The nanobody covered a face of an HNH endonuclease from Aeromicrobium that spanned helical segments, their adjoining loops and the edge of a strand. This surface mixed acidic and basic side chains with aliphatic and aromatic ones. All structures here were modeled, so every effect on binding is a prediction and not a measurement.

Target sequence: MSTTSRFSEETRAVILARAGYCCELCGRSSRIWSGWSVHHRRPARMGGDRRPETRGAANGVLLCGSGVDGCHGWIESHPAEARGKGLILRRDEIPAEVVVELKRGAVLLDDRGGFELAA

Starting nanobody: EVQLAESGGGLVEPGGSLRLSCAASGRIFGDIIMGWGRQAPGKQRELVATITSGGSTYYVDSVKGRFTISRDNAKNTVYLQMNSLKPEDTAVYYCNAYYLVSNGRPKLSWGQGTQVTVSS

The two are predicted to dock like this:
């Protein structure tokens, strides 16, 4: 991941606080899993992605595991299902405008660490 | 790996105060986000407060106005001042740290926990 696509410390803190230190997909505490990741819903492509929403909190989801285990690993091995849940976005989608299905429900995330339940 | 050592828990009456401390040691690459979580019996661990290396703070709504997180970067120590304690604050409180390891991957480490009991 290029530095232009990485979440800042401030944004990671916002995502951690929104998540309550629990996996946002399965709800389990971070101590149960071997690793942690903030997943980019709209991934940066090779060479990075300079659009500001790529680094915004609405694009990040705190997940247990890594690319090979936990909920993060599940997303990597089940891309069609993850896309249906709003966990993988197309490059023309804006993360704050796409509903994501999390343990807390179907929500719209904002870039300030908030969320609204989707109707 | 970061090692975390909590202290300061105990028994206190409703309305009382406690101050928790947590010292971090070990090798850290870059900035470290520190915080506190808590776990009551039979419940899942939940956020209490988090603080960035630059001092920005975030709290769960149930503790806003009563709890204050602060840090001493020179000592790599985070504090949680808990005022106006209620019986529902009873839990094991765990310090945490979110940081990058040498390969650039993020890691969330937790301490051993310190018991806080609020009871009359």
């Amino acid at each position: 991941m290029s530095t232009t696509s990485r979440f800042s410390e401030e944004t990671r803190a916002v995502i951690l606080a929104r998540a309550g230190y629990c996996c946002e997909l399965c709800g389990r505490s971070s101590r149960i899993w071997s690793g942690w990741s903030v997943h980019h819903r709209r991934p940066a492509r090779m060479g990075g992605d300079r659009r500001p929403e790529t680094r915004g909190a609405a694009n990040g989801v705190l997940l247990c595991g890594s690319g090979v285990d936990g909920c993060h690993g599940w997303i990597e091995s089940h891309p069609a299902e993850a896309r249906g849940k709003g966990l993988i976005l197309r490059r023309d989608e804006i993360p704050a405008e796409v509903v994501v299905e999390l343990k807390r429900g179907a929500v719209l995330l904002d870039d300030r660490g908030g969320f609204e339940l989707a109707a | 790996e970061v090692q975390l050592a909590e202290s300061g828990g105990g028994l206190v009456e409703p309305g009382g105060s406690l101050r928790l401390s947590c010292a971090a040691s070990g090798r850290i690459f870059g900035d470290i986000i520190m915080g506190w979580g808590r776990q009551a019996p039979g419940k899942q661990r939940e956020l209490v407060a988090t603080i960035t290396s630059g001092g920005s703070t975030y709290y769960v709504d149930s503790v806003k106005g009563r709890f204050t997180i602060s840090r001493d970067n020179a000592k790599n120590t985070v504090y949680l001042q808990m005022n106006s304690l209620k019986p529902e604050d009873t839990a094991v409180y765990y310090c945490n740290a979110y940081y990058l390891v040498s390969n650039g991957r993020p890691k969330l480490s937790w301490g051993q926990g310190t018991q806080v009991t609020v009871s009359s």

Residues are numbered sequentially along each chain, not by an antibody scheme. In the starting model, the binder's CDR1 and CDR2 lay against the target helix bearing Glu9, Glu10 and Ala13, while CDR3 and the framework reached Leu16, Tyr21, Ser30 and Trp36.

## Mutant 1

Pro106 to Glu, in CDR3, was predicted to strengthen binding greatly. The proline had only grazed the target's Trp36 and Ser37, whereas the glutamate formed a salt bridge with the target's Arg12. Replacing proline also freed a backbone NH, so both charge pairing and a less constrained backbone may have helped. The substitution was kept.

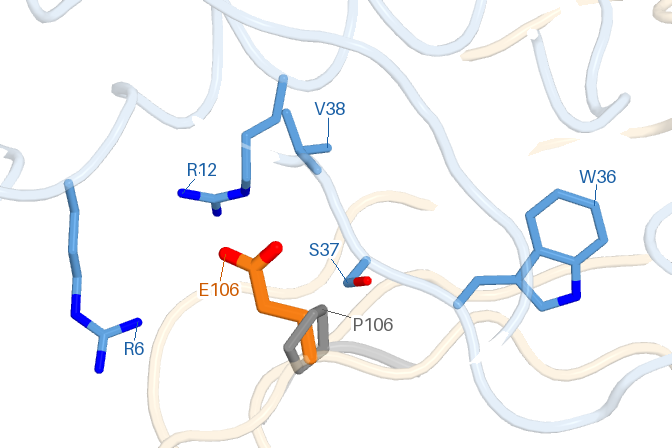
Pro106 to Glu, with the old side chain in gray, the new one in orange and target residues including Arg12, Trp36 and Ser37 in blue. In every panel, a dashed line is a polar contact in that particular model; only those that persist from model to model count as bonds in the text.

## Mutant 2

Predicted affinity rose sharply again with Tyr98 to Phe, in CDR3. The tyrosine had packed against the target's Arg12, Leu16 and Val38 and hydrogen-bonded to the Val38 backbone. Phenylalanine gave up that bond, kept the packing and also reached the target's Leu62, suggesting that this largely nonpolar patch suited a ring without a hydroxyl.

Other contacts shifted too: the binder's Glu106 settled against the target's Trp36, while its Thr50 and Tyr58 lost hydrogen bonds to the target's Tyr21 and Glu10, respectively. Phe98 was carried forward.

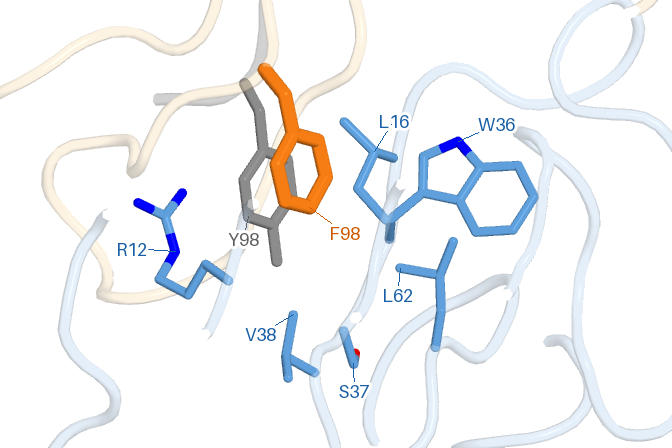
Tyr98 to Phe, with target residues Arg12, Leu16, Val38 and Leu62.

## Mutant 3

Together, Gly104 to Asp and Glu106 to Val, both in CDR3, were predicted to be beneficial. The glycine had made no stable contact. Aspartate lay against the target's Val38, formed a main-chain hydrogen bond with it and also hydrogen-bonded to His40. Valine lost the glutamate's salt bridge to the target's Arg12 but retained its main-chain bond with Trp36 and its packing on Trp36, Ser37 and Val38.

CDR3 now paired more fully with the target strand, an arrangement that β-branched valine generally suits. Neither substitution could be credited alone, and both entered the best design so far.

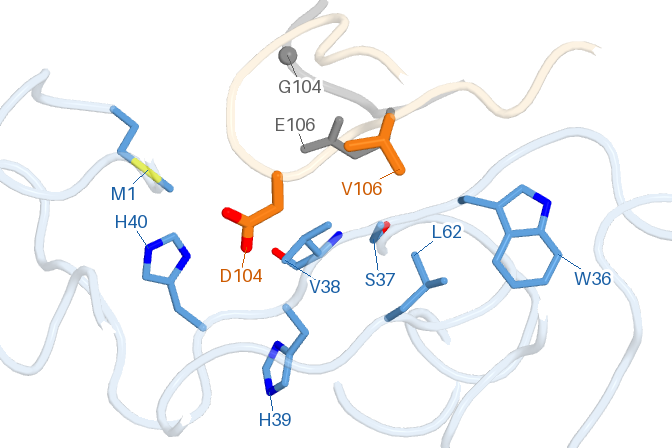
Gly104 to Asp and Glu106 to Val, with target residues Trp36, Ser37, Val38 and His40.

## Mutant 4

The CDR3 pair Leu100 to Gln and Arg105 to Glu was predicted to be neutral. Leucine's packing against the target's Arg6 and Arg12 gave way to a glutamine hydrogen bond with Arg12. Arg105 had only brushed the target's Trp36 and Ser37, and its replacement rested on Ser66. These contacts may have been an even trade, and neither substitution was kept.

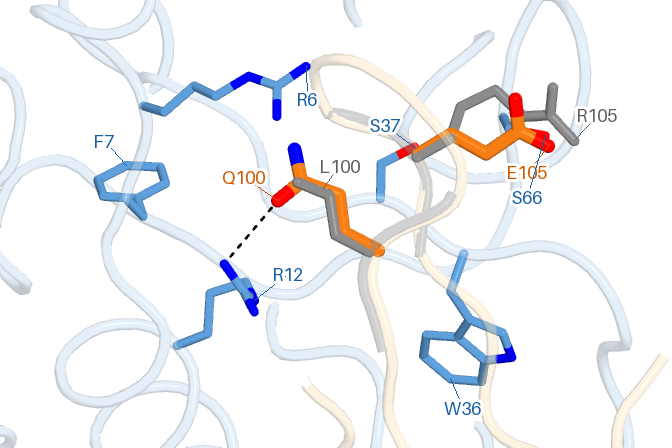
Leu100 to Gln and Arg105 to Glu, with target residues Arg6, Arg12, Trp36 and Ser66.

## Mutant 5

Combining Asp104 to Asn with Val106 to Ala in CDR3 was predicted to weaken binding. Both positions kept their main-chain bonds to the target strand. However, asparagine lost the His40 hydrogen bond and Val38 packing, and the smaller alanine no longer reached Ser37 or Val38. Backbone pairing apparently needed side-chain support, though the cost could not be divided between the substitutions. The mutant was set aside.

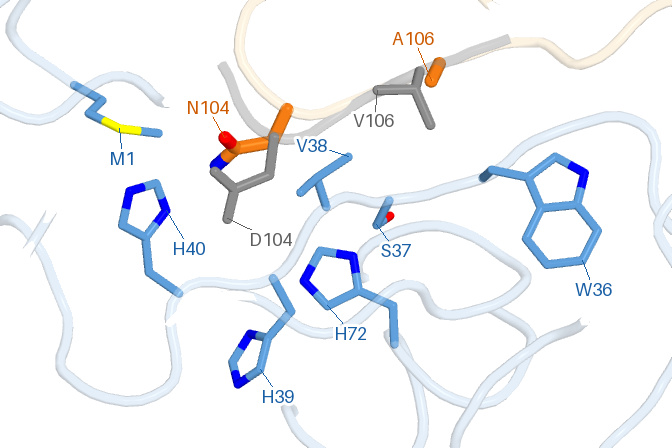
Asp104 to Asn and Val106 to Ala, with target residues Trp36, Ser37, Val38 and His40.

## Mutant 6

With Val106 to Gln alone, predicted affinity fell. Glutamine hydrogen-bonded to the target's Arg12 and stayed paired with Trp36, but lost valine's packing on Ser37 and Val38. The binder's Asp104 also lost its main-chain bond and packing with the target's Val38. A compact, branched side chain seemed to hold this stretch of CDR3 in place better than a long, neutral polar one, and valine stayed.

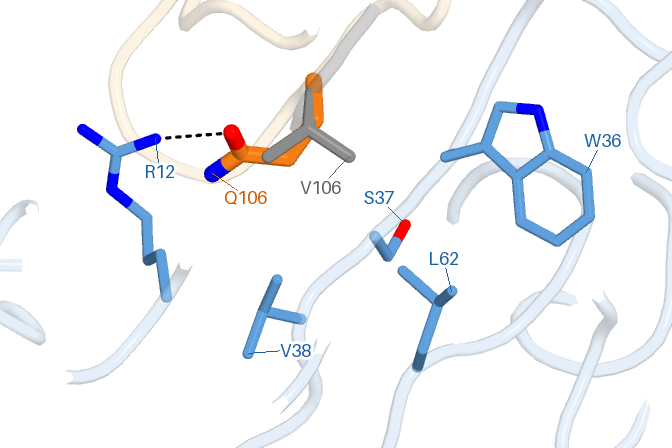
Val106 to Gln, with target residues Arg12, Trp36, Ser37 and Val38.

## Mutant 7

Thr52 to Ser, in CDR2, left predicted affinity about the same. Threonine had packed against the target's Glu9 and Glu10 and hydrogen-bonded to Glu10, while serine made only glancing contact with Glu9. Those interactions evidently added little, perhaps because exposed glutamates are well satisfied by water. Threonine was retained.

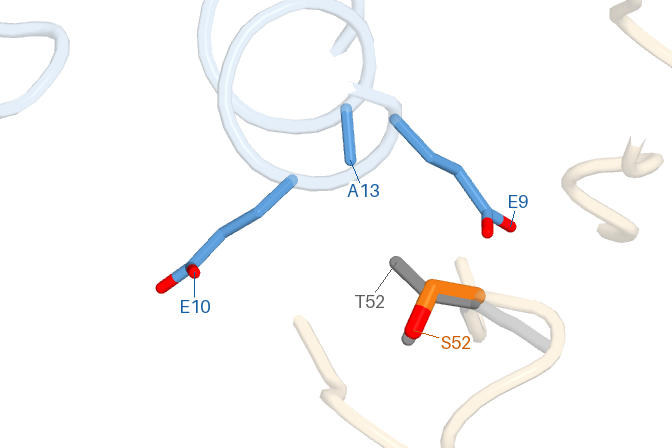
Thr52 to Ser, with target residues Glu9, Glu10 and Ala13.

## Mutant 8

Reverting Phe98 to Tyr and Asp104 to Gly in CDR3 was predicted to be strongly deleterious. Phenylalanine had packed on the target's Arg12, Leu16 and Leu62, and aspartate had engaged Val38 and His40. The mutant could not be placed reliably on the target, so its contacts were unknown. It differed from mutant 1 only in having valine at 106, which suggested that valine's value depended on its CDR3 partners. Both reversions were discarded.

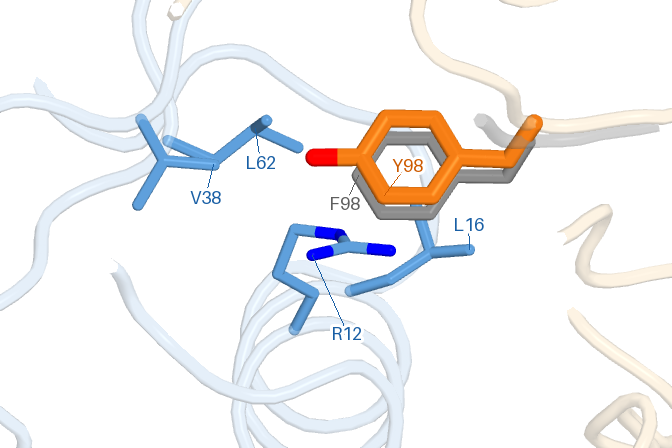
Phe98 to Tyr, with target residues Arg12, Leu16, Val38 and Leu62.

## Mutant 9

In CDR1, Ile32 to Phe was predicted to have essentially no effect on binding. Both side chains merely skimmed the target's Glu9, so the larger ring apparently found no additional surface to cover. The substitution was not adopted.

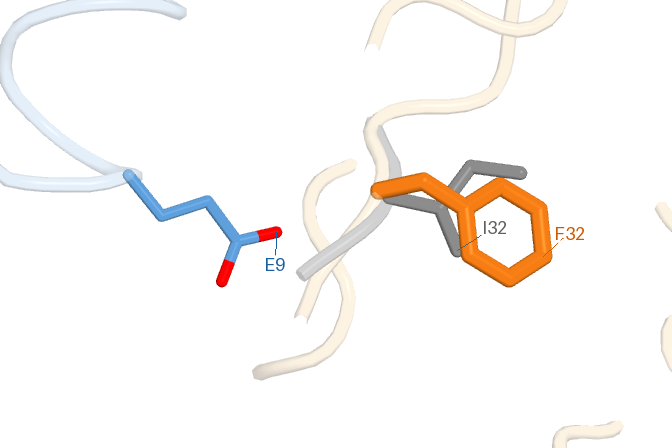
Ile32 to Phe, with the target's Glu9.

## Mutant 10

Predicted affinity dropped steeply when Asn96 to Met was combined with Asp104 to His, both in CDR3. Methionine packed against the target's Tyr21, as asparagine had. Histidine kept the main-chain bond to the target's Val38 but lost the packing there and the hydrogen bond to His40. A new hydrogen bond from the binder's Asn103 to the target's Arg6 did not compensate. The losses resembled those of Asn104, although methionine could have shared the blame. Neither substitution was kept.

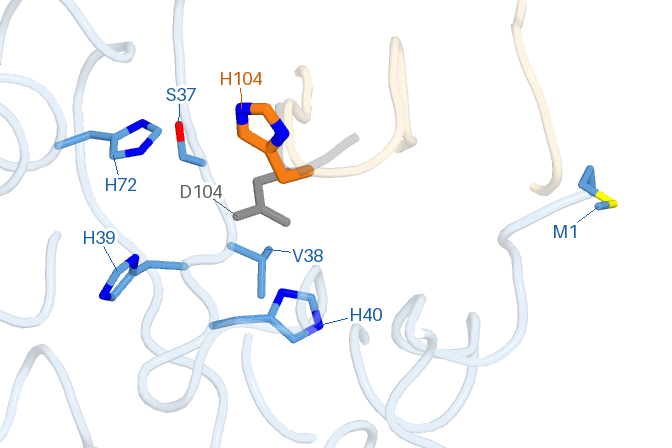
Asp104 to His, with target residues Val38, His39 and His40.

## Mutant 11

Gly54 to Gln, in CDR2, was predicted to be neutral. Glycine had been at the margin of the target's Glu9, and glutamine came only loosely near Glu9 and Glu10. The position seemed to have room for a side chain but no firm partner for it, and glycine remained.

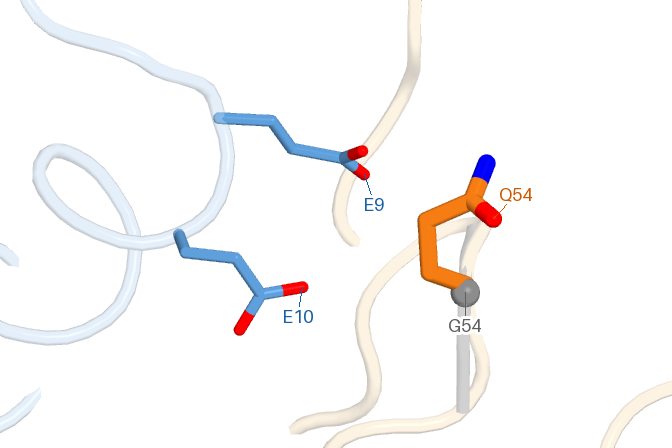
Gly54 to Gln, with target residues Glu9 and Glu10.

## Mutant 12

Ile33 to Lys, in CDR1, was predicted to weaken binding severely. Isoleucine had rested on the target helix against Glu9, Arg12 and Ala13, and with lysine no dependable binding mode emerged. Despite the nearby glutamate, lysine probably sacrificed nonpolar packing and brought a positive charge close to the target's Arg12. Isoleucine was retained.

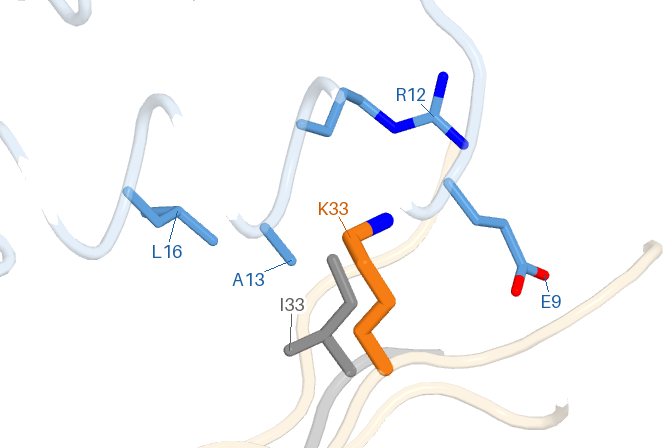
Ile33 to Lys, with target residues Glu9, Arg12, Ala13 and Leu16.

## Mutant 13

Predicted affinity hardly moved with Leu100 to Pro, in CDR3. Proline kept leucine's contact with the target's Arg12 but no longer reached Arg6. Along with the earlier glutamine, this suggested a tolerant position where the Arg6 contact was dispensable. The best design so far was unchanged.

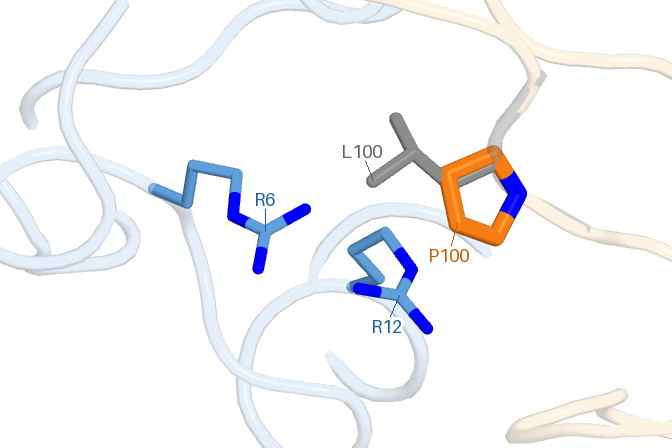
Leu100 to Pro, with target residues Arg6 and Arg12.

## Mutant 14

Ser53 to Ala, in CDR2, was predicted to leave binding much as it was. Serine had hydrogen-bonded to the target's Glu9 through both its backbone and its hydroxyl. Alanine preserved the backbone bond, so the hydroxyl appeared to contribute little. The substitution was not carried forward.

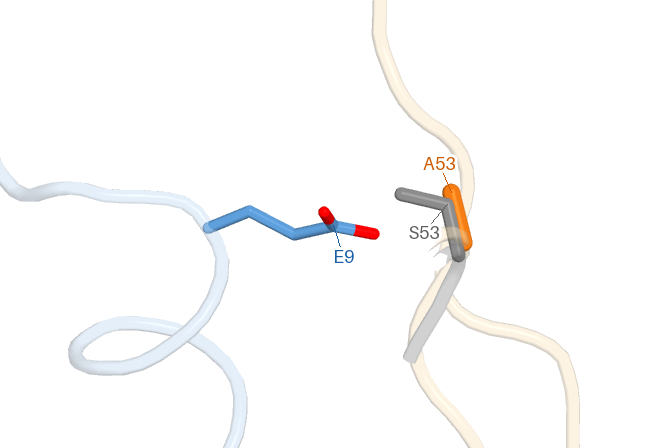
Ser53 to Ala, with the target's Glu9.

## Mutant 15

Asn96 to Val with Lys107 to Thr, both in CDR3, was predicted to be neutral overall. Valine took over asparagine's packing on the target's Tyr21, which also gained contacts from the binder's Ala49 backbone and Thr50. Lysine had only grazed the target's Ser34, and threonine made no lasting contact. Position 96 thus seemed able to accept a small nonpolar residue, but neither substitution was kept.

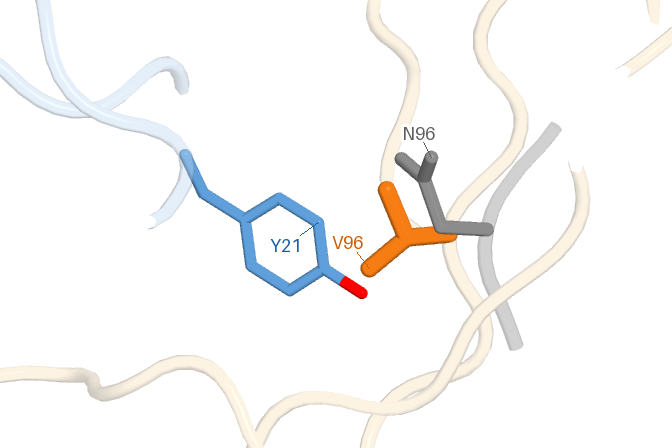
Asn96 to Val, with the target's Tyr21.

## Mutant 16

Returning CDR3 to its original residue with Val106 to Pro was predicted to be highly deleterious. Proline still touched the target's Trp36 and Ser37 but lost the Val38 packing and, having no backbone NH, the main-chain bond with Trp36. The binder's Asp104 also came away from the target's Val38 and His40. This one substitution appeared to undo the whole strand pairing, and it was dropped.

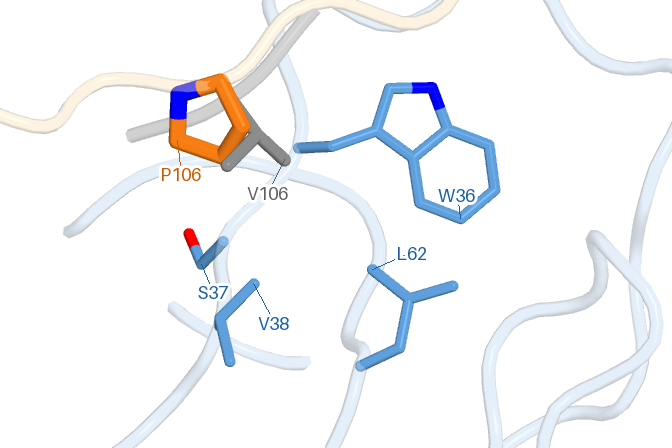
Val106 to Pro, with target residues Trp36, Ser37 and Val38.

## Mutant 17

Ile32 to Pro in CDR1, together with Thr52 to Phe in CDR2, was predicted to weaken binding greatly. Isoleucine had hardly met the target, whereas threonine had sat against its Glu9 and Glu10. The model gave no trustworthy placement for the mutant. Proline may have distorted CDR1, or phenylalanine may have crowded the target helix, but the two could not be separated. Both were discarded.

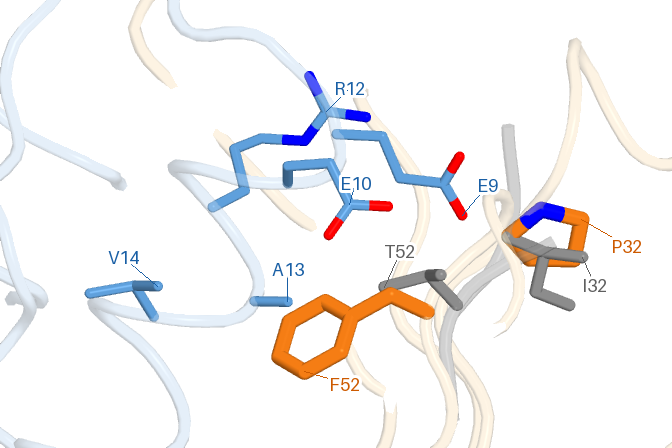
Ile32 to Pro and Thr52 to Phe, laid onto the earlier design's pose, with target residues Glu9, Glu10 and Ala13.

## Mutant 18

Ser53 to His in CDR2, paired with Asn96 to Phe in CDR3, brought a large fall in predicted affinity. Histidine kept only the backbone bond to the target's Glu9, as the neutral alanine substitution had, so the missing hydroxyl was an unlikely cause. Phenylalanine contacted the target's Leu16 in place of Tyr21, and the binder's Leu108 lost its packing on the target's Trp36. Added bulk at either position could have been responsible, and the mutant was set aside.

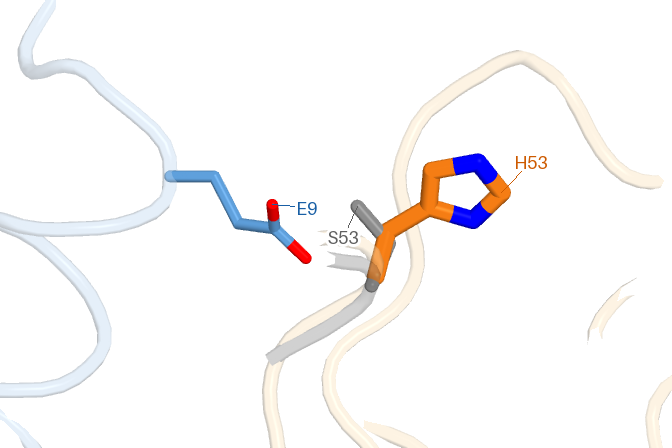
Ser53 to His, with the target's Glu9.

## The final design

Mutant 3 was the best design overall. It differed from the start by Tyr98 to Phe, Gly104 to Asp and Pro106 to Val, had a confidently modeled interface and was predicted to bind much more strongly.

Final nanobody: EVQLAESGGGLVEPGGSLRLSCAASGRIFGDIIMGWGRQAPGKQRELVATITSGGSTYYVDSVKGRFTISRDNAKNTVYLQMNSLKPEDTAVYYCNAFYLVSNDRVKLSWGQGTQVTVSS

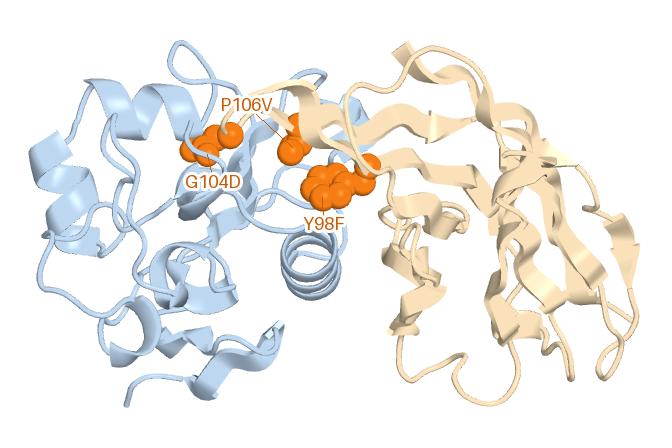
The whole final complex, with the target in pale blue, the binder in pale orange and side chains that differ from the start as orange spheres.

## What this target wants from a binder

The predictions favored a CDR3 that paired with the target strand at Trp36 and Val38 and supported that pairing with side chains. Binder position 106 needed a backbone NH and, in the final context, did best with compact, branched valine. Position 104 did best with aspartate reaching the target's His40, although it was never changed alone. Position 98 favored a plain aromatic ring against the target's Arg12, Leu16 and Leu62, and position 33 favored nonpolar isoleucine over lysine on the target helix.

The binder's Leu47, Asn96, Leu108 and Trp110 surrounded the target's Tyr21, though of these only position 96 was varied. Modest changes at binder positions 52, 53 and 100, and larger side chains at 32 and 54, made little predicted difference.

The predictions argued against proline or glutamine at 106, lysine at 33 and tyrosine at 98. With less certainty, because the substitutions came in pairs, they also disfavored replacing Asp104, shrinking 106 to alanine, placing proline at 32 or adding bulk at 52, 53 or 96.